The starting design was a 119-residue nanobody directed at a Sel1 repeat family protein from Plectus sambesii.

Target sequence, possibly a single domain of the protein: MYGMGKGVPQSDEEAVKWSRKAAEQGYAEAQFIMGMMYQEGKGVPQSDEEAVKWYKKAAGQGLAEAQANLGVMYQNGQGVPRSDEEAVKWYKKAAGQGLAEAQAYLALINMEKPGDQ

Starting nanobody: EVQLVESGGGLVQPGGSLRLSCAASGRIPEDYYIGWFRQAPGQEREFVALIRLKTGKSDYSDSAKGRFTISRDNAKNTVYLQMNSLKPEDTGVYFCAAIRTLFRPYDYWGQGTQVTVSS

Modelled complex:
């Protein structure tokens, strides 16, 4: 997931330091990594609100994995008010790029619709 | 920690059938879904089928509808994918994954089983 090659940092805190520098320079993959580190509390205090901020930046640049994770945040109400409508919007963007997990999330939401039970 | 192991792949002629198994090392909570995915060489992974463990309700990709059936045996902690009328384009590595949207997209993935459909 984190995508770093040889010479990766020795700790989560060092990984955050390098990822933040790249994310602040606008690299979408680094912004996505920052979102994940905040969501999991790795190298930074856990914060769904901070995770959403970073996912929004990466998703806005078209990174499909960030679009899918942003959808999950909306579906669960993590760091943003819960909204299935927003979740579907972001999942459709990620699925439109061929991301398999987003296709599964769209199927999941469809299976949970009222009246399908 | 639960681990998923796929099995049942192999070489089959076009029009043939295979039954894949996704066995869990322990009980998976009922609020999980099990999904099947596949990846052909040089292609991105694609969704195949999804089943809700609590109810058995399922859904399929367009390419799988009418040919594939996902099912569960909760007593054995196993989910199956029955694949009928196989085509060369079904060739790939098939993965199962346990899916819960409350926390993370995928908590558990299997290692994959190869399916080859060839004359």
């Amino acid at each position: 997931m984190y995508g770093m090659g040889k010479g990766v940092p020795q700790s989560d805190e060092e990984a955050v330091k390098w990822s933040r520098k790249a994310a602040e320079q606008g690299y979408a993959e680094a912004q996505f990594i920052m979102g994940m580190m905040y969501q999991e509390g790795k190298g930074v205090p856990q914060s769904d609100e901070e995770a959403v901020k970073w996912y929004k930046k990466a998703a806005g640049q078209g990174l499909a994995e960030a679009q899918a994770n942003l959808g999950v945040m909306y579906q669960n109400g993590q760091g943003v008010p819960r909204s299935d409508e927003e979740a579907v919007k972001w999942y459709k963007k990620a699925a439109g790029q061929g991301l398999a997990e987003a296709q599964a999330y769209l199927a999941l939401i469809n299976m949970e619709k009222p009246g399908d039970q | 920690e639960v681990q998923l192991v796929e099995s049942g792949g192999g070489l089959v002629q076009p029009g043939g059938s295979l039954r894949l198994s996704c066995a869990a090392s322990g009980r998976i909570p009922e609020d999980y879904y099990i999904g099947w995915f596949r990846q052909a060489p040089g292609q991105e992974r694609e969704f195949v089928a999804l089943i809700r463990l609590k109810t058995g309700k399922s859904d399929y990709s367009d390419s799988a509808k009418g040919r594939f059936t996902i099912s569960r045996d909760n007593a054995k902690n196993t989910v199956y994918l029955q694949m009928n009328s196989l085509k060369p384009e079904d060739t790939g590595v098939y993965f199962c994954a346990a899916i819960r949207t409350l926390f993370r997209p995928y908590d558990y993935w299997g290692q994959g089983t190869q399916v080859t459909v060839s004359s």

Every structure and outcome here reflects how a prediction model saw the interface, and none was measured in a laboratory. Residues are numbered sequentially along each chain, not by an antibody scheme.

The nanobody sat against a largely helical surface. Its framework residues F37, R45 and F47, with L50 of CDR2, covered target A100, Q103, A104, A107, L108 and M111. Binder Y33 in CDR1 hydrogen-bonded to target E112, and binder R52 in CDR2 formed a salt bridge with the same glutamate. CDR3 lay across target Q75, N76, Y105 and L108. This design was the first reference, meaning the best design so far, on which the next variant was built and against which it was judged.

## Variant 1: S58→M

The change S58→M in CDR2 was predicted to weaken binding. The serine had only grazed target M111, and with methionine the nanobody could not be placed reliably on the target. The longer side chain may have disturbed CDR2, but no dependable contacts were available to show this. S58 stayed.

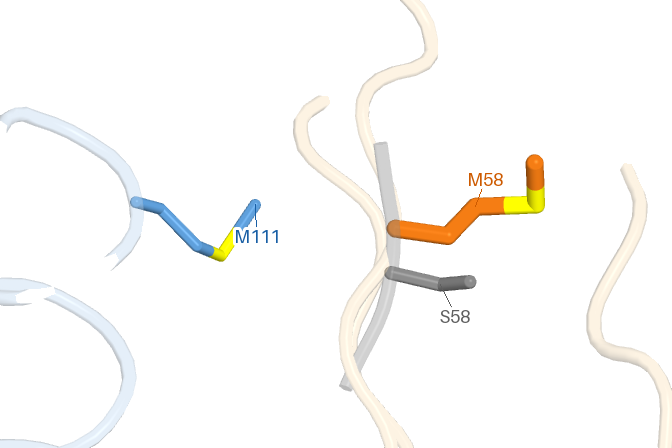
Binder S58→M near target M111, with the old side chain in gray, the new one in orange and the target's residues in blue. Only one of the repeated predictions is pictured each time, with dashes for its possible hydrogen bonds; the text counts only contacts that most of the models share.

## Variant 2: I99→M

With I99→M in CDR3, predicted binding was about the same. Isoleucine had brushed target A104, Y105 and L108, while methionine rested more fully on A104 and Y105. Elsewhere, binder R52 settled against target E112, and binder K57 lost its hold on target D116. These gains and losses may have cancelled, and the change was not kept.

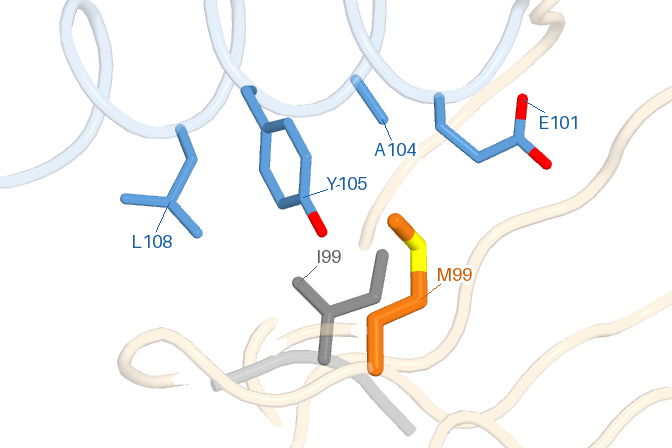
Binder I99→M beside target E101, A104, Y105 and L108.

## Variant 3: Y33→R and F103→K

Combining Y33→R in CDR1 with F103→K in CDR3 gave a variant predicted to bind more weakly. Y33 had lain against target L108 and M111 while bonding to E112, and F103 had just reached target N76. No reliable bound arrangement emerged for the variant. A charge beside the hydrophobic patch could have been costly, but the two changes were not separated. Both were dropped.

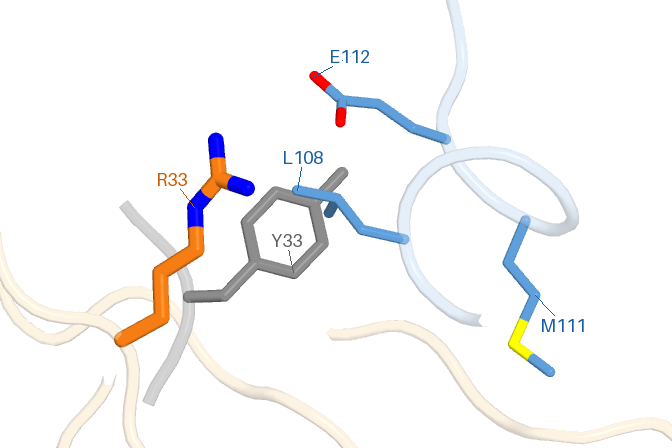
Binder Y33→R beside target L108, M111 and E112.

## Variant 4: L102→T

The nanobody carrying L102→T in CDR3 was predicted to bind more tightly. Leucine had leaned on target N76, with a backbone hydrogen bond to it, whereas threonine only skimmed target Q39, V72, N76 and Q78. Binder K57 also lost its bond to the backbone of target D116. However, binder F103 now rested on target Q39 and E40, so the smaller, more polar residue may have helped by letting the loop resettle. This variant became the reference.

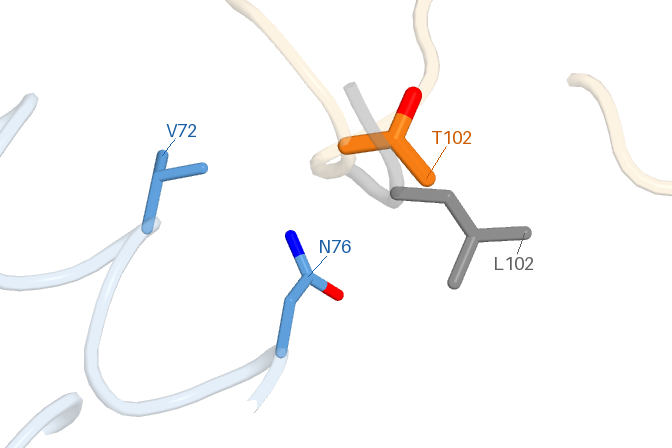
Binder L102→T near target V72 and N76.

## Variant 5: Y106→R

Y106→R in CDR3 left predicted binding essentially unchanged. Neither tyrosine nor arginine made a lasting contact with the target, which probably explains why such different side chains were tolerated. The reference remained variant 4.

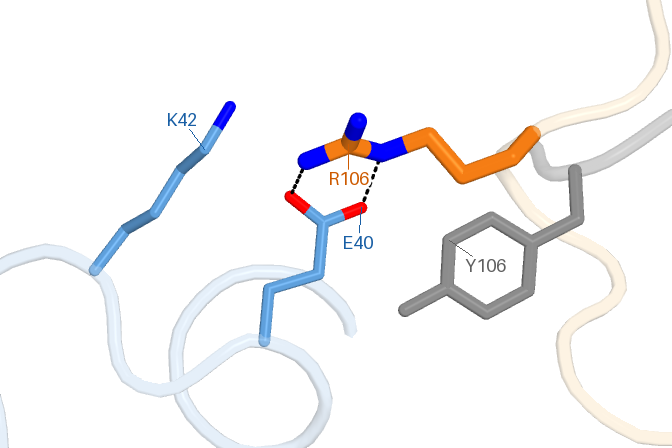
Binder Y106→R with target E40 and K42.

## Variant 6: R100→S

Predicted binding held level after R100→S in CDR3. Arginine had made only glancing contact with target Y105. Serine formed a backbone hydrogen bond to that tyrosine, and binder R104 came to lie against it too. The added contacts brought no clear benefit, and R100 was retained.

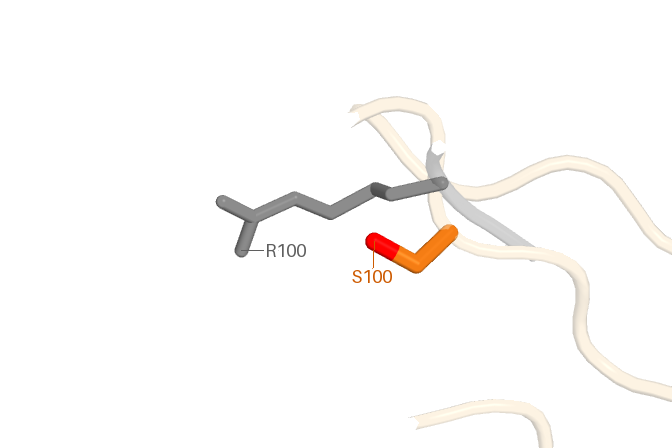
Binder R100→S, with no target residue near enough to be drawn.

## Variant 7: Y106→R and D107→N

Together, Y106→R and D107→N in CDR3 were predicted to tighten binding. Position 106 still had no stable contact, but N107 hydrogen-bonded to target Y105, whereas the aspartate had lacked a steady partner. Binder T101 gained contact with target V72, and binder F103 left target Q39 and E40.

Since Y106→R alone had been neutral on the same reference, the gain probably came from D107→N or from the pairing. Removing a negative charge near target E101 would make chemical sense. Both changes were carried forward.

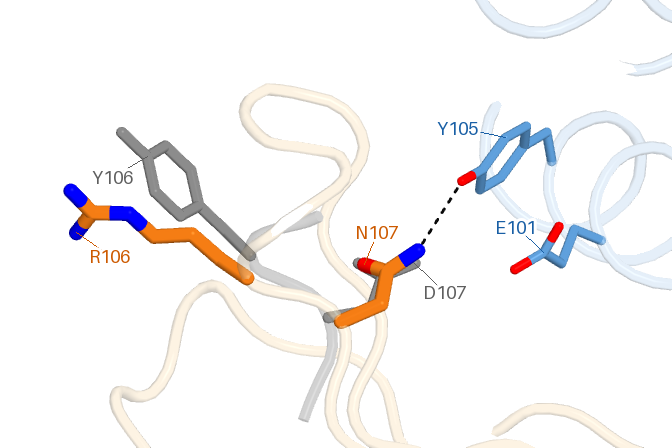
Binder Y106→R and D107→N with target E101 and Y105.

## Variant 8: F103→N

The CDR3 change F103→N made no appreciable difference to predicted binding. Phenylalanine had no persistent contact in this reference, and asparagine merely brushed target V72, N76 and Q78. Little seemed to be lost or gained, and variant 7 remained the reference.

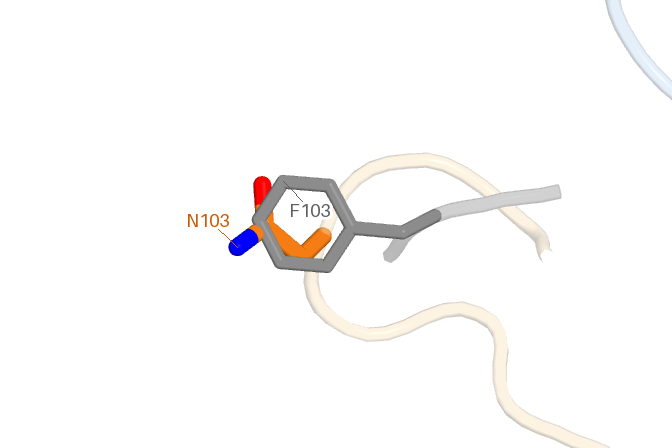
Binder F103→N, with no target residue within drawing distance.

## Variant 9: R52→L and K57→M

With R52→L and K57→M in CDR2, the nanobody was predicted to bind more weakly. The salt bridge from R52 to target E112 disappeared, and leucine found no steady contact in its place. M57 lay against target M111 as the lysine had, while binder D59 lost contact with target A107. The missing salt bridge was the likeliest cause, although neither change was tested alone. Both were discarded.

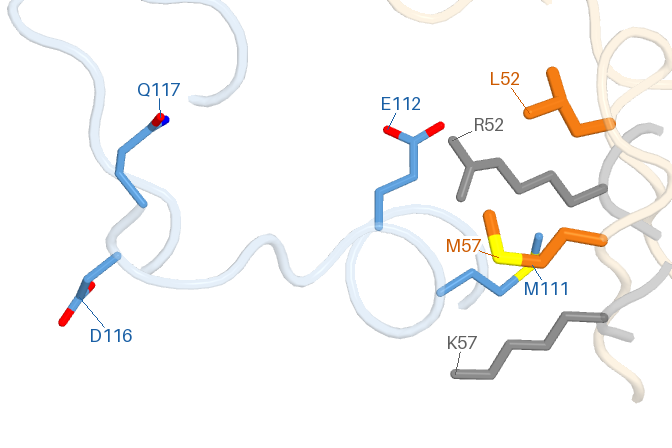
Binder R52→L and K57→M near target M111, E112, D116 and Q117.

## Variant 10: Y33→F and P105→S

Y33→F in CDR1 and P105→S in CDR3 led to tighter predicted binding. Without its hydroxyl, the ring at position 33 lost the hydrogen bond to target E112 and traded contact with target M111 and E112 for A104 and Y105, keeping L108. Binder P105 had by then no steady contact, while serine hydrogen-bonded to target E40.

Other CDR3 contacts shifted as well. Binder R100 gained a backbone hydrogen bond to target Y105, and binder F103 returned to target Q39 and E40. Binder T101 left target V72 and Y105, and binder N107 lost its bond to that tyrosine. A better seated ring, a new polar anchor or both could have been responsible. This variant became the reference.

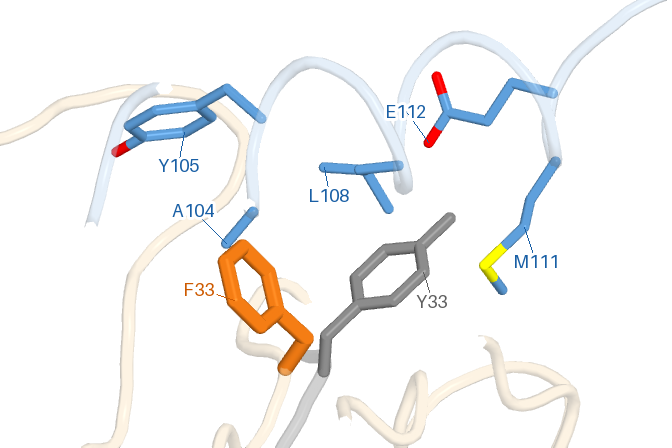
Binder Y33→F among target A104, Y105, L108, M111 and E112.

## Variant 11: F33→W

Enlarging the CDR1 ring with F33→W weakened predicted binding. Tryptophan gave up target A104 and Y105, lay against L108, M111 and E112, and hydrogen-bonded to E112, much as the original tyrosine had. Binder T101 regained target Y105, but binder R100 lost its backbone bond there, and binder F103 lost target E40.

This suggested that a compact, nonpolar ring near target A104 and Y105 was worth more than a hydrogen bond to E112. F33 was kept.

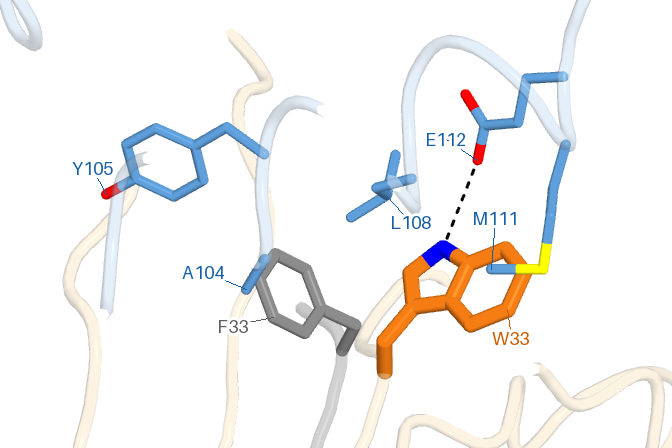
Binder F33→W among target A104, Y105, L108, M111 and E112.

## Variant 12: I99→L and F103→N

The CDR3 pair I99→L and F103→N was predicted to make the nanobody bind more tightly. Position 99 moved its contact from target Y105 to E101. At position 103, a hydrogen bond to target E40 replaced the ring's contact with Q39 and E40. Binder R104 also bonded to the backbone of target E65, and binder N107 and W109 bonded to target E101.

The loop appeared to have settled closer to the target's glutamates. F103→N had been neutral alone, but on an earlier reference, so the gain could not be assigned to I99→L. Both changes were carried forward.

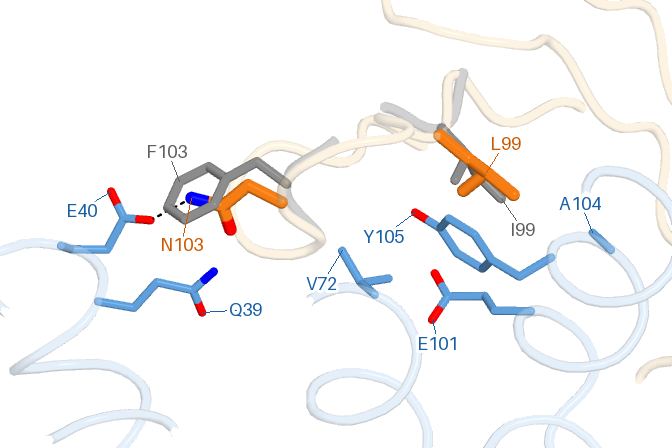
Binder I99→L and F103→N with target Q39, E40, V72, E101, A104 and Y105.

## Variant 13: N107→R

N107→R in CDR3 tightened predicted binding. Asparagine had hydrogen-bonded to target E101, whereas arginine lay along that residue and formed salt bridges with both E101 and E65. Binder D59 also regained target A107.

Position 107 had now passed from negative through neutral to positive, and the results were consistent with an increasingly good charge match to an acidic patch. This variant became the reference.

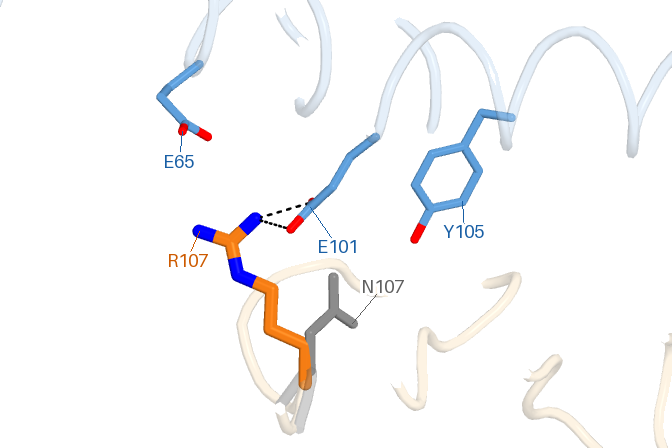
Binder N107→R near target E65, E101 and Y105.

## Variant 14: R104→P

After R104→P in CDR3, binding was predicted to be weaker. Arginine had formed salt bridges with target E65 and E101, hydrogen-bonded to N69 and the E65 backbone, and stretched across A68, N69, V72 and Y105. Proline kept only its contact with target N69 and V72. Binder R52 gained target L108, but binder D59 lost target A107 and binder W109 lost its bond to target E101.

Proline has no charge and cannot donate a hydrogen bond, so the loss of this polar network probably explained the result. R104 stayed.

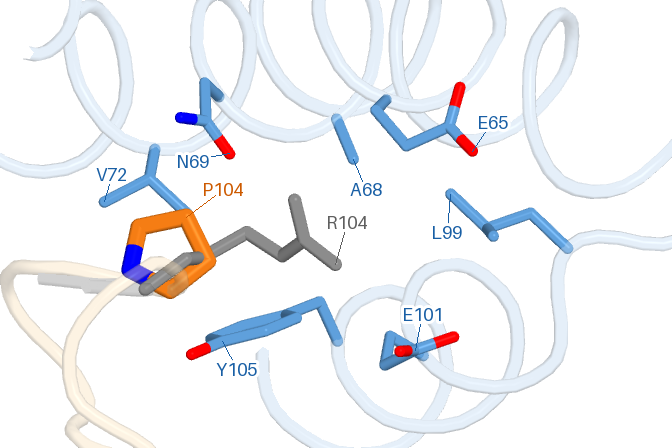
Binder R104→P among target E65, A68, N69, V72, L99, E101 and Y105.

## Variant 15: T102→L and R104→Y

A variant with T102→L and R104→Y in CDR3 was predicted to bind more weakly. Leucine preserved threonine's contact with target N76 and its backbone hydrogen bond to Q78. Tyrosine covered target E65, A68, N69, L99, E101 and Y105, but made none of arginine's salt bridges or hydrogen bonds. Binder S105 gained a bond to target N69 and no longer rested on E40, and binder R107 lay less closely against target E101.

As with proline, the missing charge at position 104 was a plausible cause, though the leucine may have contributed. Neither change was kept.

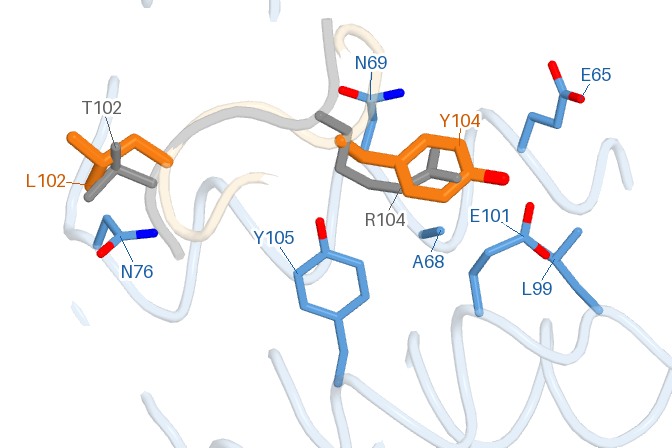
Binder T102→L and R104→Y with target E65, A68, N69, N76, L99, E101 and Y105.

## Variant 16: T101→R

T101→R in CDR3 gave about the same predicted binding as the reference. Arginine kept the backbone hydrogen bond to target N76 and the contact with L108, and added a salt bridge to E112. Binder R52 gained target L108 and M111, while binder F33 lost target A104. The new bridge may have added little because that glutamate already had a partner in binder R52. The change was not adopted.

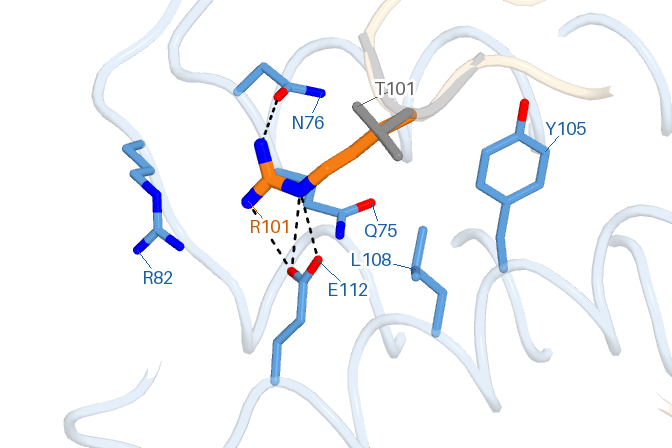
Binder T101→R with target Q75, N76, R82, Y105, L108 and E112.

## The final design

The best design overall was variant 13, which carried Y33→F, I99→L, L102→T, F103→N, P105→S, Y106→R and D107→R, the last by way of asparagine. It was predicted to bind far more tightly than the starting nanobody, and its interface was modelled with confidence.

Final sequence: EVQLVESGGGLVQPGGSLRLSCAASGRIPEDYFIGWFRQAPGQEREFVALIRLKTGKSDYSDSAKGRFTISRDNAKNTVYLQMNSLKPEDTGVYFCAALRTTNRSRRYWGQGTQVTVSS

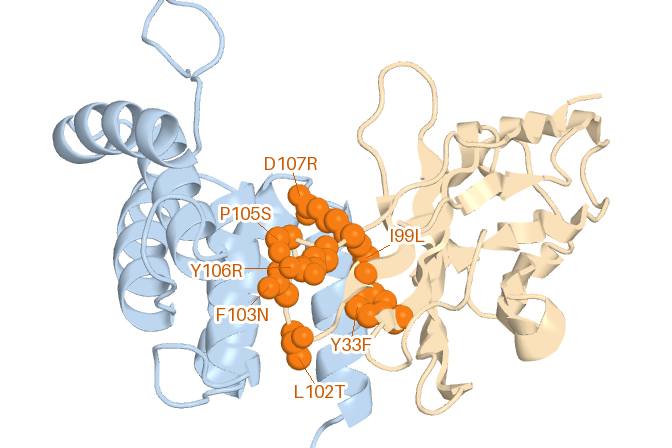
The final complex, with the target in pale blue, the binder in pale orange and the side chains that differ from the start as orange spheres.

## What the target favored

The predictions favored hydrophobic cover for the target helix running from A100 to M111. Binder F37, F47 and L50 supplied much of it and were never varied. At binder position 33, phenylalanine did better than tryptophan. At the edge of this patch, the preferred designs kept binder R52 paired with target E112.

They also favored long, positive side chains facing target E65 and E101, provided by arginine at binder positions 104 and 107, with L99 and W109 alongside. Small polar residues suited the neighboring stretch of CDR3, where binder T102 met target N76 and Q78, and binder S105 bonded to target E40.

The predictions argued against proline at binder position 104 and methionine at 58, and less directly, since they came in pairs, against tyrosine at 104, leucine at 52 and arginine at 33. Positive charge was not helpful everywhere: arginine alone at 101 or 106 left predicted binding about the same, and its clear benefit came where it reached target E65 and E101.